# Substitutions in an antibody against human SUSD2

The target was human Sushi domain-containing protein 2 (SUSD2): RLASAFGDPHFVTFDGTNFTFNGRGEYVLLEAALTDLRVQARAQPGTMSNGTETRGTGLTAVAVQEGNSDVVEVRLANRTGGLEVLLNQEVLSFTEQSWMDLKGMFLSVAAGDRVSIMLASGAGLEVSVQGPFLSVSVLLPEKFLTHTHGLLGTLNNDPTDDFTLHSGRVLPPGTSPQELFLFGANWTVHNASSL

The starting antibody Fv, numbered sequentially along each chain, was: VH: QVTLVESGGGVVQPGRSLRLSCAFSGFSLSTLGYDVGWIRQAPGKGLEWVAEIWYDDEKMYNPALKSRFTISRDNSKNTLYLQMNSLRAEDTAVYFCARDRYMDSSGEAFDIWGQGTTVTVSS VL: DIQMTQSPSFLSASVGDRVSITCKASQGISSYVAWYQQKPGKAPKLLIYDASTLQSGVPDRFSGSGSGTDFTLTISSLQPEDFATYYCQQLEYHPLTFGQGTKLEIK

Here is the predicted structure of the unmutated complex.
């Protein structure tokens, strides 16, 4: 099952719910206790090529860890305009080969602007450049059904509960813009669990 | 009903400092998804954006004013502030506080304004 | 900084006239444009946001259009209370710049 986040930033949940949340900070895209999978993203204003800073936000980095795997971050690269991949906060080089086999995950890089991550559980991420921001897609195997939380929603074939808060409270369909912003902000990464 | 009331304006000499306040009623400054800021208008002139403070406490300034002006807020007092230092004659204006609907891009605008407070910088 | 250039600076018209005010951005800005009305001694009042969306409580004789660099505020049939100064503002990039204003006077 597929979910995505792209643009300023626009989210499509695993069950197909669409929303926009212009938060600033770091957010939980996905948590799945089944495999101890954690996917986090950083949202911030973008800088255009002429130095102008956007007022709205978009995704500029994404980080993933599953269980005791390595921690991988993919972020926009300042110098080249493509993507950087960090392993435990150190930048990796793909000049000699376009892939790496890491602890608990497999990475591949295409064209310098697309990174694919395959996790031991069968979960996958694809990250690409989109203007001043990045685009993220998350693919989950069916064993994750009913096991997901975060901005990408619950994976249970019911889009009406995709706006589930940390507490378990569900925001109803037709949620006001104010309550939708509360949902997004509720999934803020607050502590050392960041990246 | 949301209302914004500015205070702290007055006549000051060049080089001096002044702090403006904006009291909010019917709206909490801690409300997520709204930003608040200051806009000024010199006598007979147009509107000039001064600064805003975001819901997450991030601050943005007009580059021409950034070295001399500081925006802040106190959520427990529901009050927005503008500290203006090293005042110059060109800072003479009516200063408005205003609320910006940031929570999604389709609604962005300064939708609620105060009545303004007048700052006059003259020797 | 994005410059917002309004035209005309002054407009003289009669009650019942149709008028348009234009605002040109110095670079492309999608639709994050607001229009404000300001009467002497008063704070600005929001009329239009997102280039074309009417603020709640604003009469439907006001309309907005445009995208990219060229934006227009139109008043379809002027009323006595519409004589004021009008400002555009872009809200896509910092600093959040205003146009210089258009004063609409009775002929």
């Amino acid at each position: 099952r597929l979910a995505s986040a792209f643009g300023d930033p626009h989210f499509v949940t695993f069950d197909g719910t669409n929303f926009t949340f212009n938060g600033r900070g770091e957010y939980v895209l996905l948590e799945a206790a089944l495999t101890d999978l954690r996917v986090q993203a950083r949202a911030q204003p973008g800088t255009m090529s002429n130095g102008t800073e956007t007022r709205g936000t978009g995704l500029t980095a994404v980080a993933v860890q599953e269980g005791n795997s390595d921690v991988v971050e993919v972020r926009l690269a300042n110098r080249t305009g493509g993507l950087e991949v960090l392993l435990n906060q150190e930048v990796l080089s793909f000049t000699e080969q376009s892939w790496m086999d890491l602890k608990g995950m497999f990475l591949s890089v295409a064209a310098g602007d697309r990174v694919s991550i395959m996790l031991a559980s069968g979960a996958g991420l694809e990250v690409s450049v989109q203007g001043p921001f990045l685009s993220v897609s998350v693919l989950l195997p069916e064993k994750f059904l009913t096991h997901t939380h975060g901005l990408l929603g619950t994976l249970n074939n019911d889009p009406t509960d995709d706006f589930t808060l940390h507490s378990g409270r569900v925001l109803p369909p037709g949620t006001s813009p104010q309550e939708l912003f509360l949902f997004g902000a509720n999934w803020t990464v607050h502590n050392a669990s960041s990246l | 009903q949301v209302t914004l009331v500015e205070s702290g304006g007055g006549v000051v000499q060049p080089g001096r400092s002044l702090r403006l306040s904006c009291a909010f009623s019917g709206f909490s400054l801690s409300t997520l998804g709204y930003d608040v800021g200051w806009i000024r208008q010199a006598p007979g002139k147009g509107l000039e954006w001064v600064a805003e403070i975001w819901y997450d406490d991030e601050k943005m300034y007009n580059p021409a004013l950034k070295s001399r002006f500081t925006i802040s807020r106190d959520n427990s007092k529901n009050t927005l502030y503008l500290q203006m230092n090293s005042l110059r004659a060109e800072d003479t204006a009516v200063y408005f506080c205003a609320r910006d609907r940031y929570m999604d891009s389709s609604g962005e605008a300064f939708d609620i304004w105060g009545q303004g407070t007048t700052v006059t910088v003259s020797s | 900084d994005i410059q917002m250039t309004q035209s005309p600076s002054f407009l003289s018209a009669s009650v019942g006239d149709r008028v348009s005010i234009t605002c040109k951005a110095s670079q492309g800005i999608s639709s994050y444009v607001a229009w404000y009305q300001q009467k002497p001694g008063k704070a600005p009042k929001l009329l239009i946001y997102d280039a074309s969306t009417l603020q709640s409580g604003v009469p439907d004789r006001f309309s907005g259009s445009g995208s990219g660099t060229d934006f227009t505020l139109t008043i379809s049939s002027l009323q006595p209370e519409d004589f004021a100064t009008y400002y555009c503002q872009q809200l896509e990039y910092h600093p959040l710049t205003f146009g210089q204003g258009t004063k609409l006077e009775i002929k």

All structures and binding effects described here were predicted by computation, and none was measured.

1. The heavy-chain Y34→N variant was predicted to be a far weaker binder than the starting design, which remained the incumbent. The tyrosine, in CDR-H1, had only grazed target Q178, and with asparagine there the antibody could not be placed reliably on the target. So slight a contact did not explain so large a loss. The ring may have supported the shape of the binding loops.

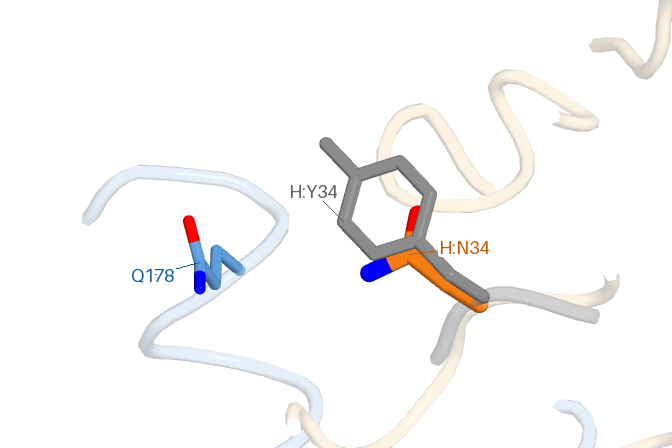
Heavy-chain Y34→N beside target Q178, with the old side chain in gray, the new one in orange and the target in blue. Throughout, dashed lines are the polar contacts of just the one model drawn; the text goes by what most predictions agree on, which may be fewer bonds.

2. With heavy-chain M103→F, the complex was predicted to form more readily, and this variant became the incumbent. Both side chains reached from CDR-H3 to P177, Q178 and F181 on a target helix. Since the partners stayed the same, the gain probably came from fit, with a rigid ring suiting that surface better than flexible methionine.

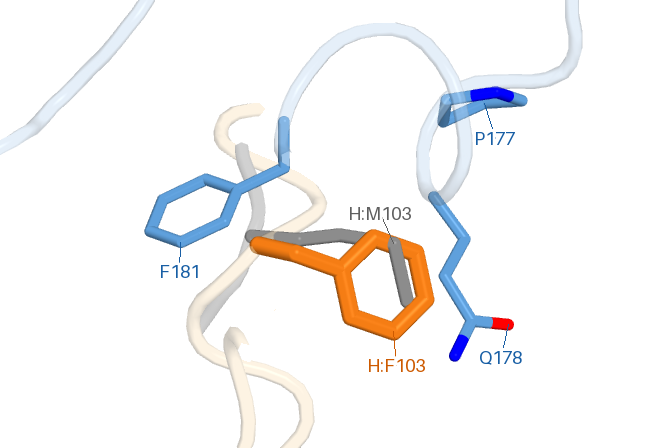
Heavy-chain M103→F with target P177, Q178 and F181.

3. The computed result for light-chain E92→S was essentially unaltered binding, so the incumbent stayed. This CDR-L3 position made a backbone-to-backbone hydrogen bond with target R55, which serine could supply as well as glutamate. Other contacts shifted to little net effect: heavy-chain E108 lost its salt bridge to target R55, for example, while the backbone of heavy-chain G107 gained a hydrogen bond to it.

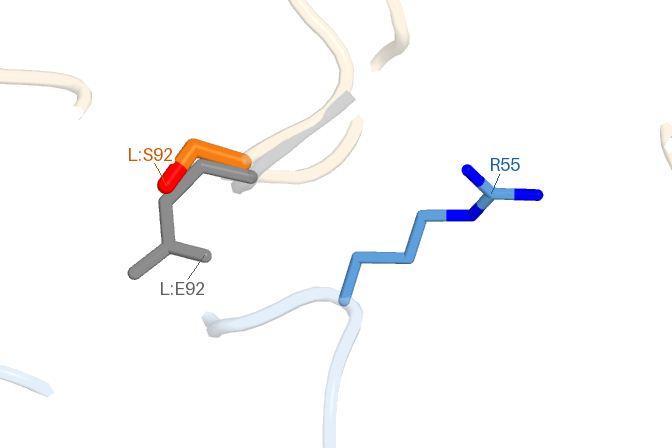
Light-chain E92→S with target R55.

4. For predicted binding, light-chain H94→Y was about neutral, and it was not kept. The CDR-L3 histidine had rested against target R55 and shared a backbone hydrogen bond with target E53. Tyrosine preserved both, met target T54 and hydrogen-bonded to R55. Light-chain Y32, however, lost a hydrogen bond to target D8, which may have offset the additions.

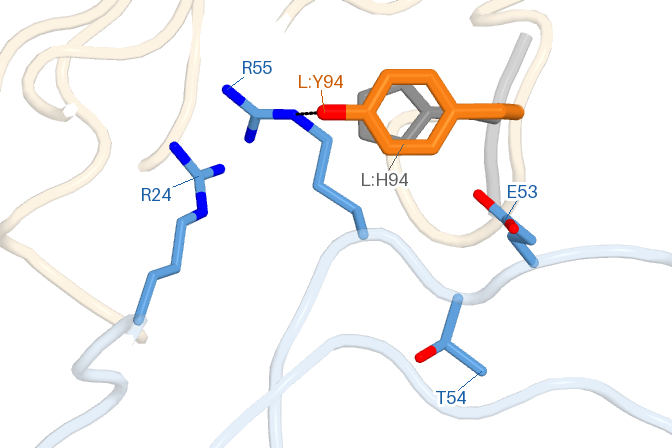
Light-chain H94→Y with target R24, E53, T54 and R55.

5. Swapping in light-chain H94→F left the antibody about as good a predicted binder, and histidine stayed. Phenylalanine retained the backbone bond and lay against target E53, T54 and R55. Because all three rings performed alike, their shared backbone bond and contact with R55 seemed to be enough here.

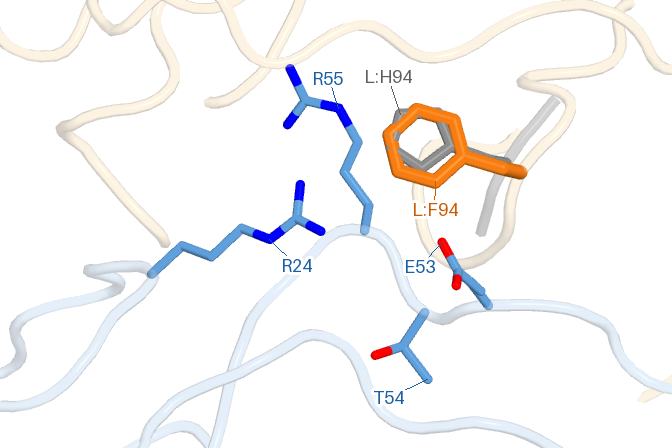
Light-chain H94→F with target R24, E53, T54 and R55.

6. The light-chain Y93→W variant was modelled as a weaker binder than the incumbent and was set aside. Tryptophan met the same target loop residues as the CDR-L3 tyrosine: M48, T52 and T54. The contacts did not explain the decline, though the larger ring may have fitted less comfortably.

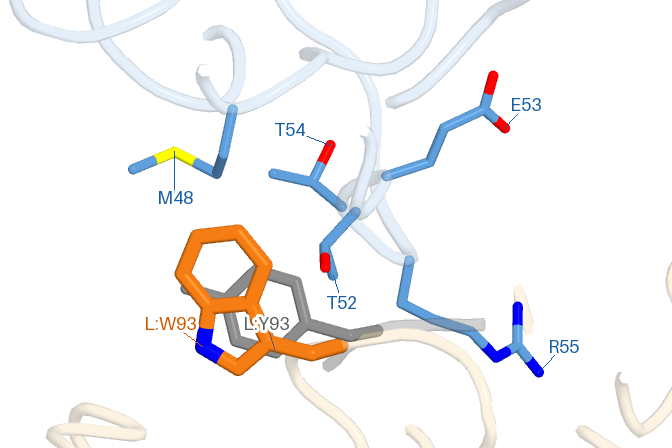
Light-chain Y93→W with target M48, T52, E53, T54 and R55.

7. With heavy-chain E108→W + light-chain E92→Q, the complex was expected to form more readily, and both substitutions were carried forward. In CDR-H3, the glutamate had touched target R55 and formed a salt bridge with it. Tryptophan gave up that charge pairing but covered both R55 and target G56. Light-chain Q92 kept the backbone bond to R55, and heavy-chain Y102 gained a hydrogen bond to that arginine's backbone. A broad aromatic face can stack well on arginine and lie close over glycine, but neither substitution was tested alone, so the credit belonged to the pair.

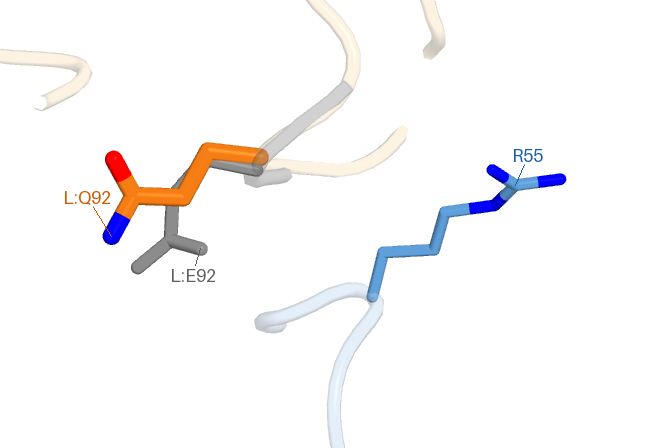
Light-chain E92→Q with target R55.

8. The computation for heavy-chain W108→Y gave weaker binding, so tryptophan stayed. Tyrosine still leaned on target R55 and added a hydrogen bond to target N22, but it no longer covered target G56. Heavy-chain Y102 also lost its bond to the R55 backbone. Broad coverage of this loop appeared to be worth more than the new polar contact.

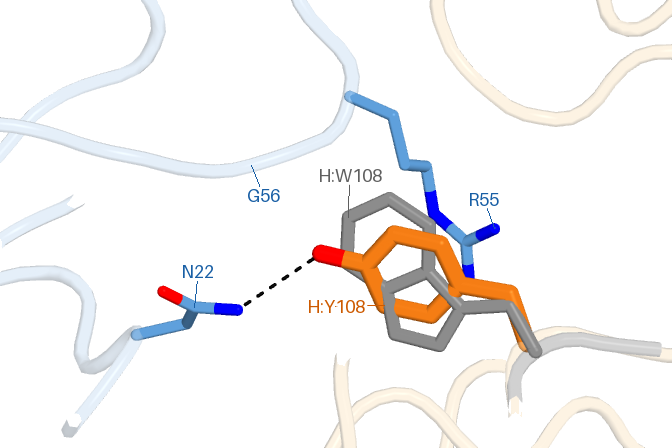
Heavy-chain W108→Y with target N22, R55 and G56.

9. For modelled binding, light-chain Y93→S was detrimental, and the incumbent held. Where tyrosine had nestled against target M48, T52 and T54, serine only brushed target T52 and E53. Neighbouring light-chain H94 lost its backbone bond to E53 too. Together with the tryptophan result, this suggested a site sized for tyrosine, with serine too small to fill it.

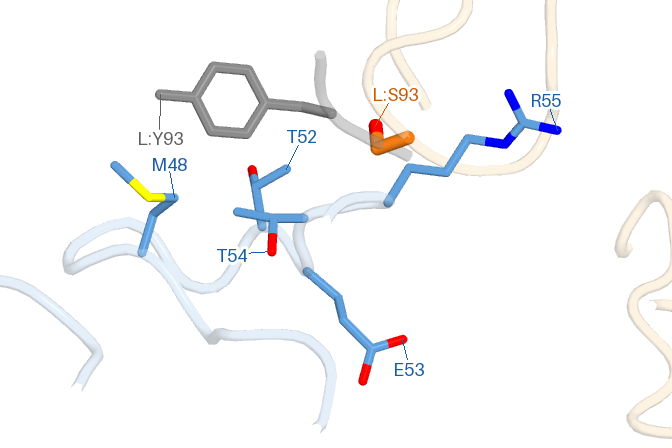
Light-chain Y93→S with target M48, T52, E53, T54 and R55.

10. Introducing heavy-chain M60→K left predicted binding about where it was, and the substitution was not kept. The CDR-H2 methionine had scarcely reached target E53, whereas lysine formed a salt bridge with it. The cost of stripping water from the charges may have cancelled the benefit. Contacts also came and went elsewhere, and the losses included the hydrogen bond from heavy-chain Y102 to the backbone of target N22.

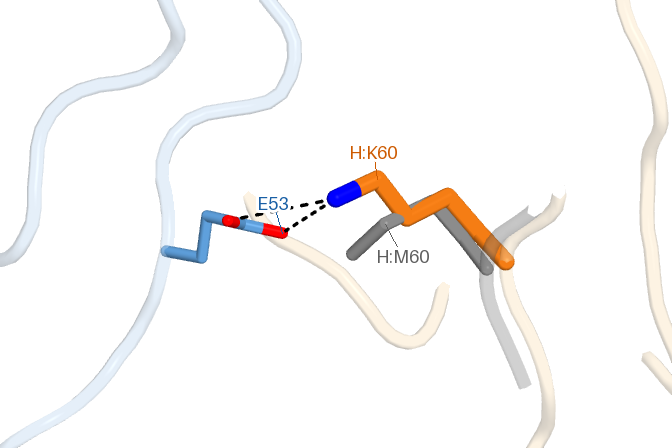
Heavy-chain M60→K with target E53.

11. The heavy-chain M60→R variant was predicted to be a stronger binder than the incumbent and replaced it. In place of methionine's marginal touch, arginine both formed a salt bridge with target E53 and lay against it. That closer fit may have distinguished it from lysine, which offered the same charge. The surrounding charges rearranged as well: heavy-chain D35 and E52 lost their salt bridges to target R55, and D35 paired with target R24, as it had in the lysine variant.

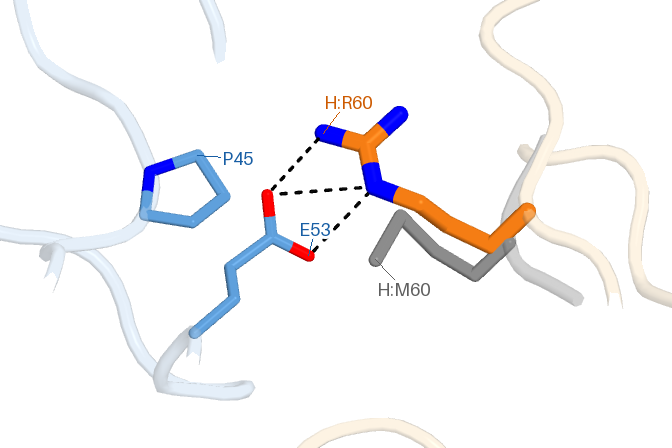
Heavy-chain M60→R with target P45 and E53.

12. After heavy-chain F103→L, the complex was predicted to form about as readily, and phenylalanine was retained. Leucine kept contact with target Q178 and F181 but let go of target P177. An aromatic ring therefore seemed unnecessary. Both residues are bulky, hydrophobic and less flexible than the original methionine, which may have been what suited this helix.

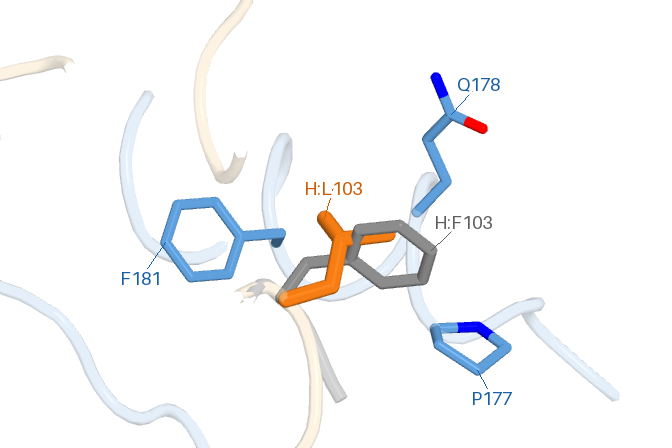
Heavy-chain F103→L with target P177, Q178 and F181.

13. The computed outcome of heavy-chain Y102→G was far weaker binding, leaving the incumbent in place. This CDR-H3 tyrosine had sat among target N22, R24, R55 and F181 and hydrogen-bonded to the N22 backbone. Glycine kept only a faint touch on N22 and R55. Removing the ring probably emptied a space where separate stretches of the target met, and may also have loosened the antibody loop. The return of the salt bridges from heavy-chain D35 and E52 to target R55 did not compensate.

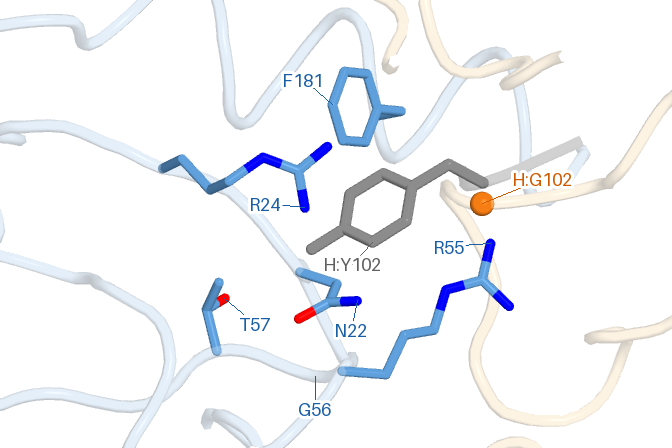
Heavy-chain Y102→G with target N22, R24, R55, G56, T57 and F181.

14. For predicted binding, heavy-chain W54→E was detrimental, and it was dropped. The CDR-H2 tryptophan had covered target R24 and P45. Glutamate stayed against R24 and formed a salt bridge with it, but lost P45. Meanwhile, heavy-chain D35 lost its own bridge to R24, and heavy-chain R60 sat close to that like-charged target residue. The substitution seemed to trade one charge pair for another while sacrificing a large nonpolar surface.

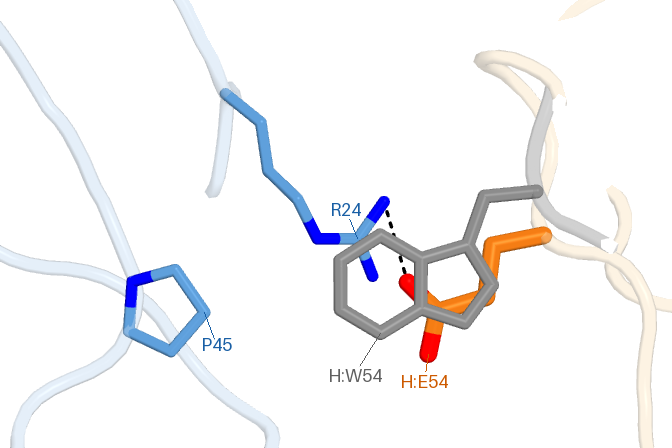
Heavy-chain W54→E with target R24 and P45.

The best design overall was variant 11, carrying heavy-chain M60→R + M103→F + E108→W and light-chain E92→Q. It was predicted to bind far better than the start, with a confidently modelled interface.

Its sequence was: VH: QVTLVESGGGVVQPGRSLRLSCAFSGFSLSTLGYDVGWIRQAPGKGLEWVAEIWYDDEKRYNPALKSRFTISRDNSKNTLYLQMNSLRAEDTAVYFCARDRYFDSSGWAFDIWGQGTTVTVSS VL: DIQMTQSPSFLSASVGDRVSITCKASQGISSYVAWYQQKPGKAPKLLIYDASTLQSGVPDRFSGSGSGTDFTLTISSLQPEDFATYYCQQLQYHPLTFGQGTKLEIK

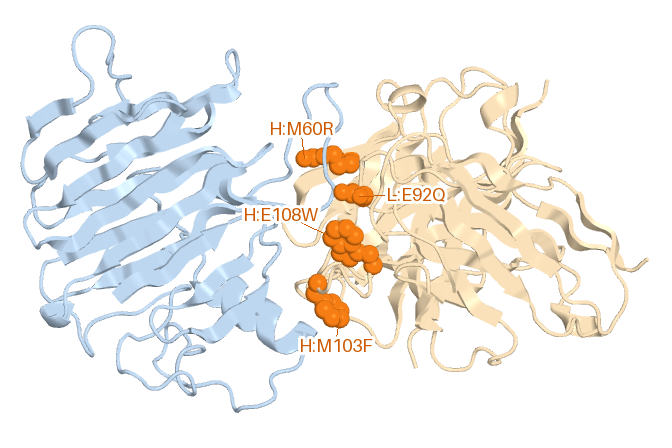
The whole final complex, with the target in pale blue, the antibody in pale orange and the side chains that differ from the start as orange spheres.

Against this SUSD2 surface, the predictions favored large aromatic side chains around target R24 and R55: tyrosine at heavy-chain 102 and tryptophan at heavy-chain 54 and 108. Heavy-chain D35, D56 and D100 supplied opposing charges, though they were never varied. The target helix bearing F181 suited phenylalanine or leucine at heavy-chain 103, and target E53 suited arginine at heavy-chain 60, where lysine brought no gain. Tyrosine was preferred at light-chain 93, against target M48, T52 and T54, and at heavy-chain 34 despite its minimal contact. Light-chain 92 and 94, which bonded through their backbones, tolerated the alternatives tried.

The predictions weighed most heavily against replacing heavy-chain Y34 or Y102 with a small residue. They also disfavored resizing light-chain Y93 and trading either interface tryptophan for a smaller side chain, even one that offered a new hydrogen bond or salt bridge.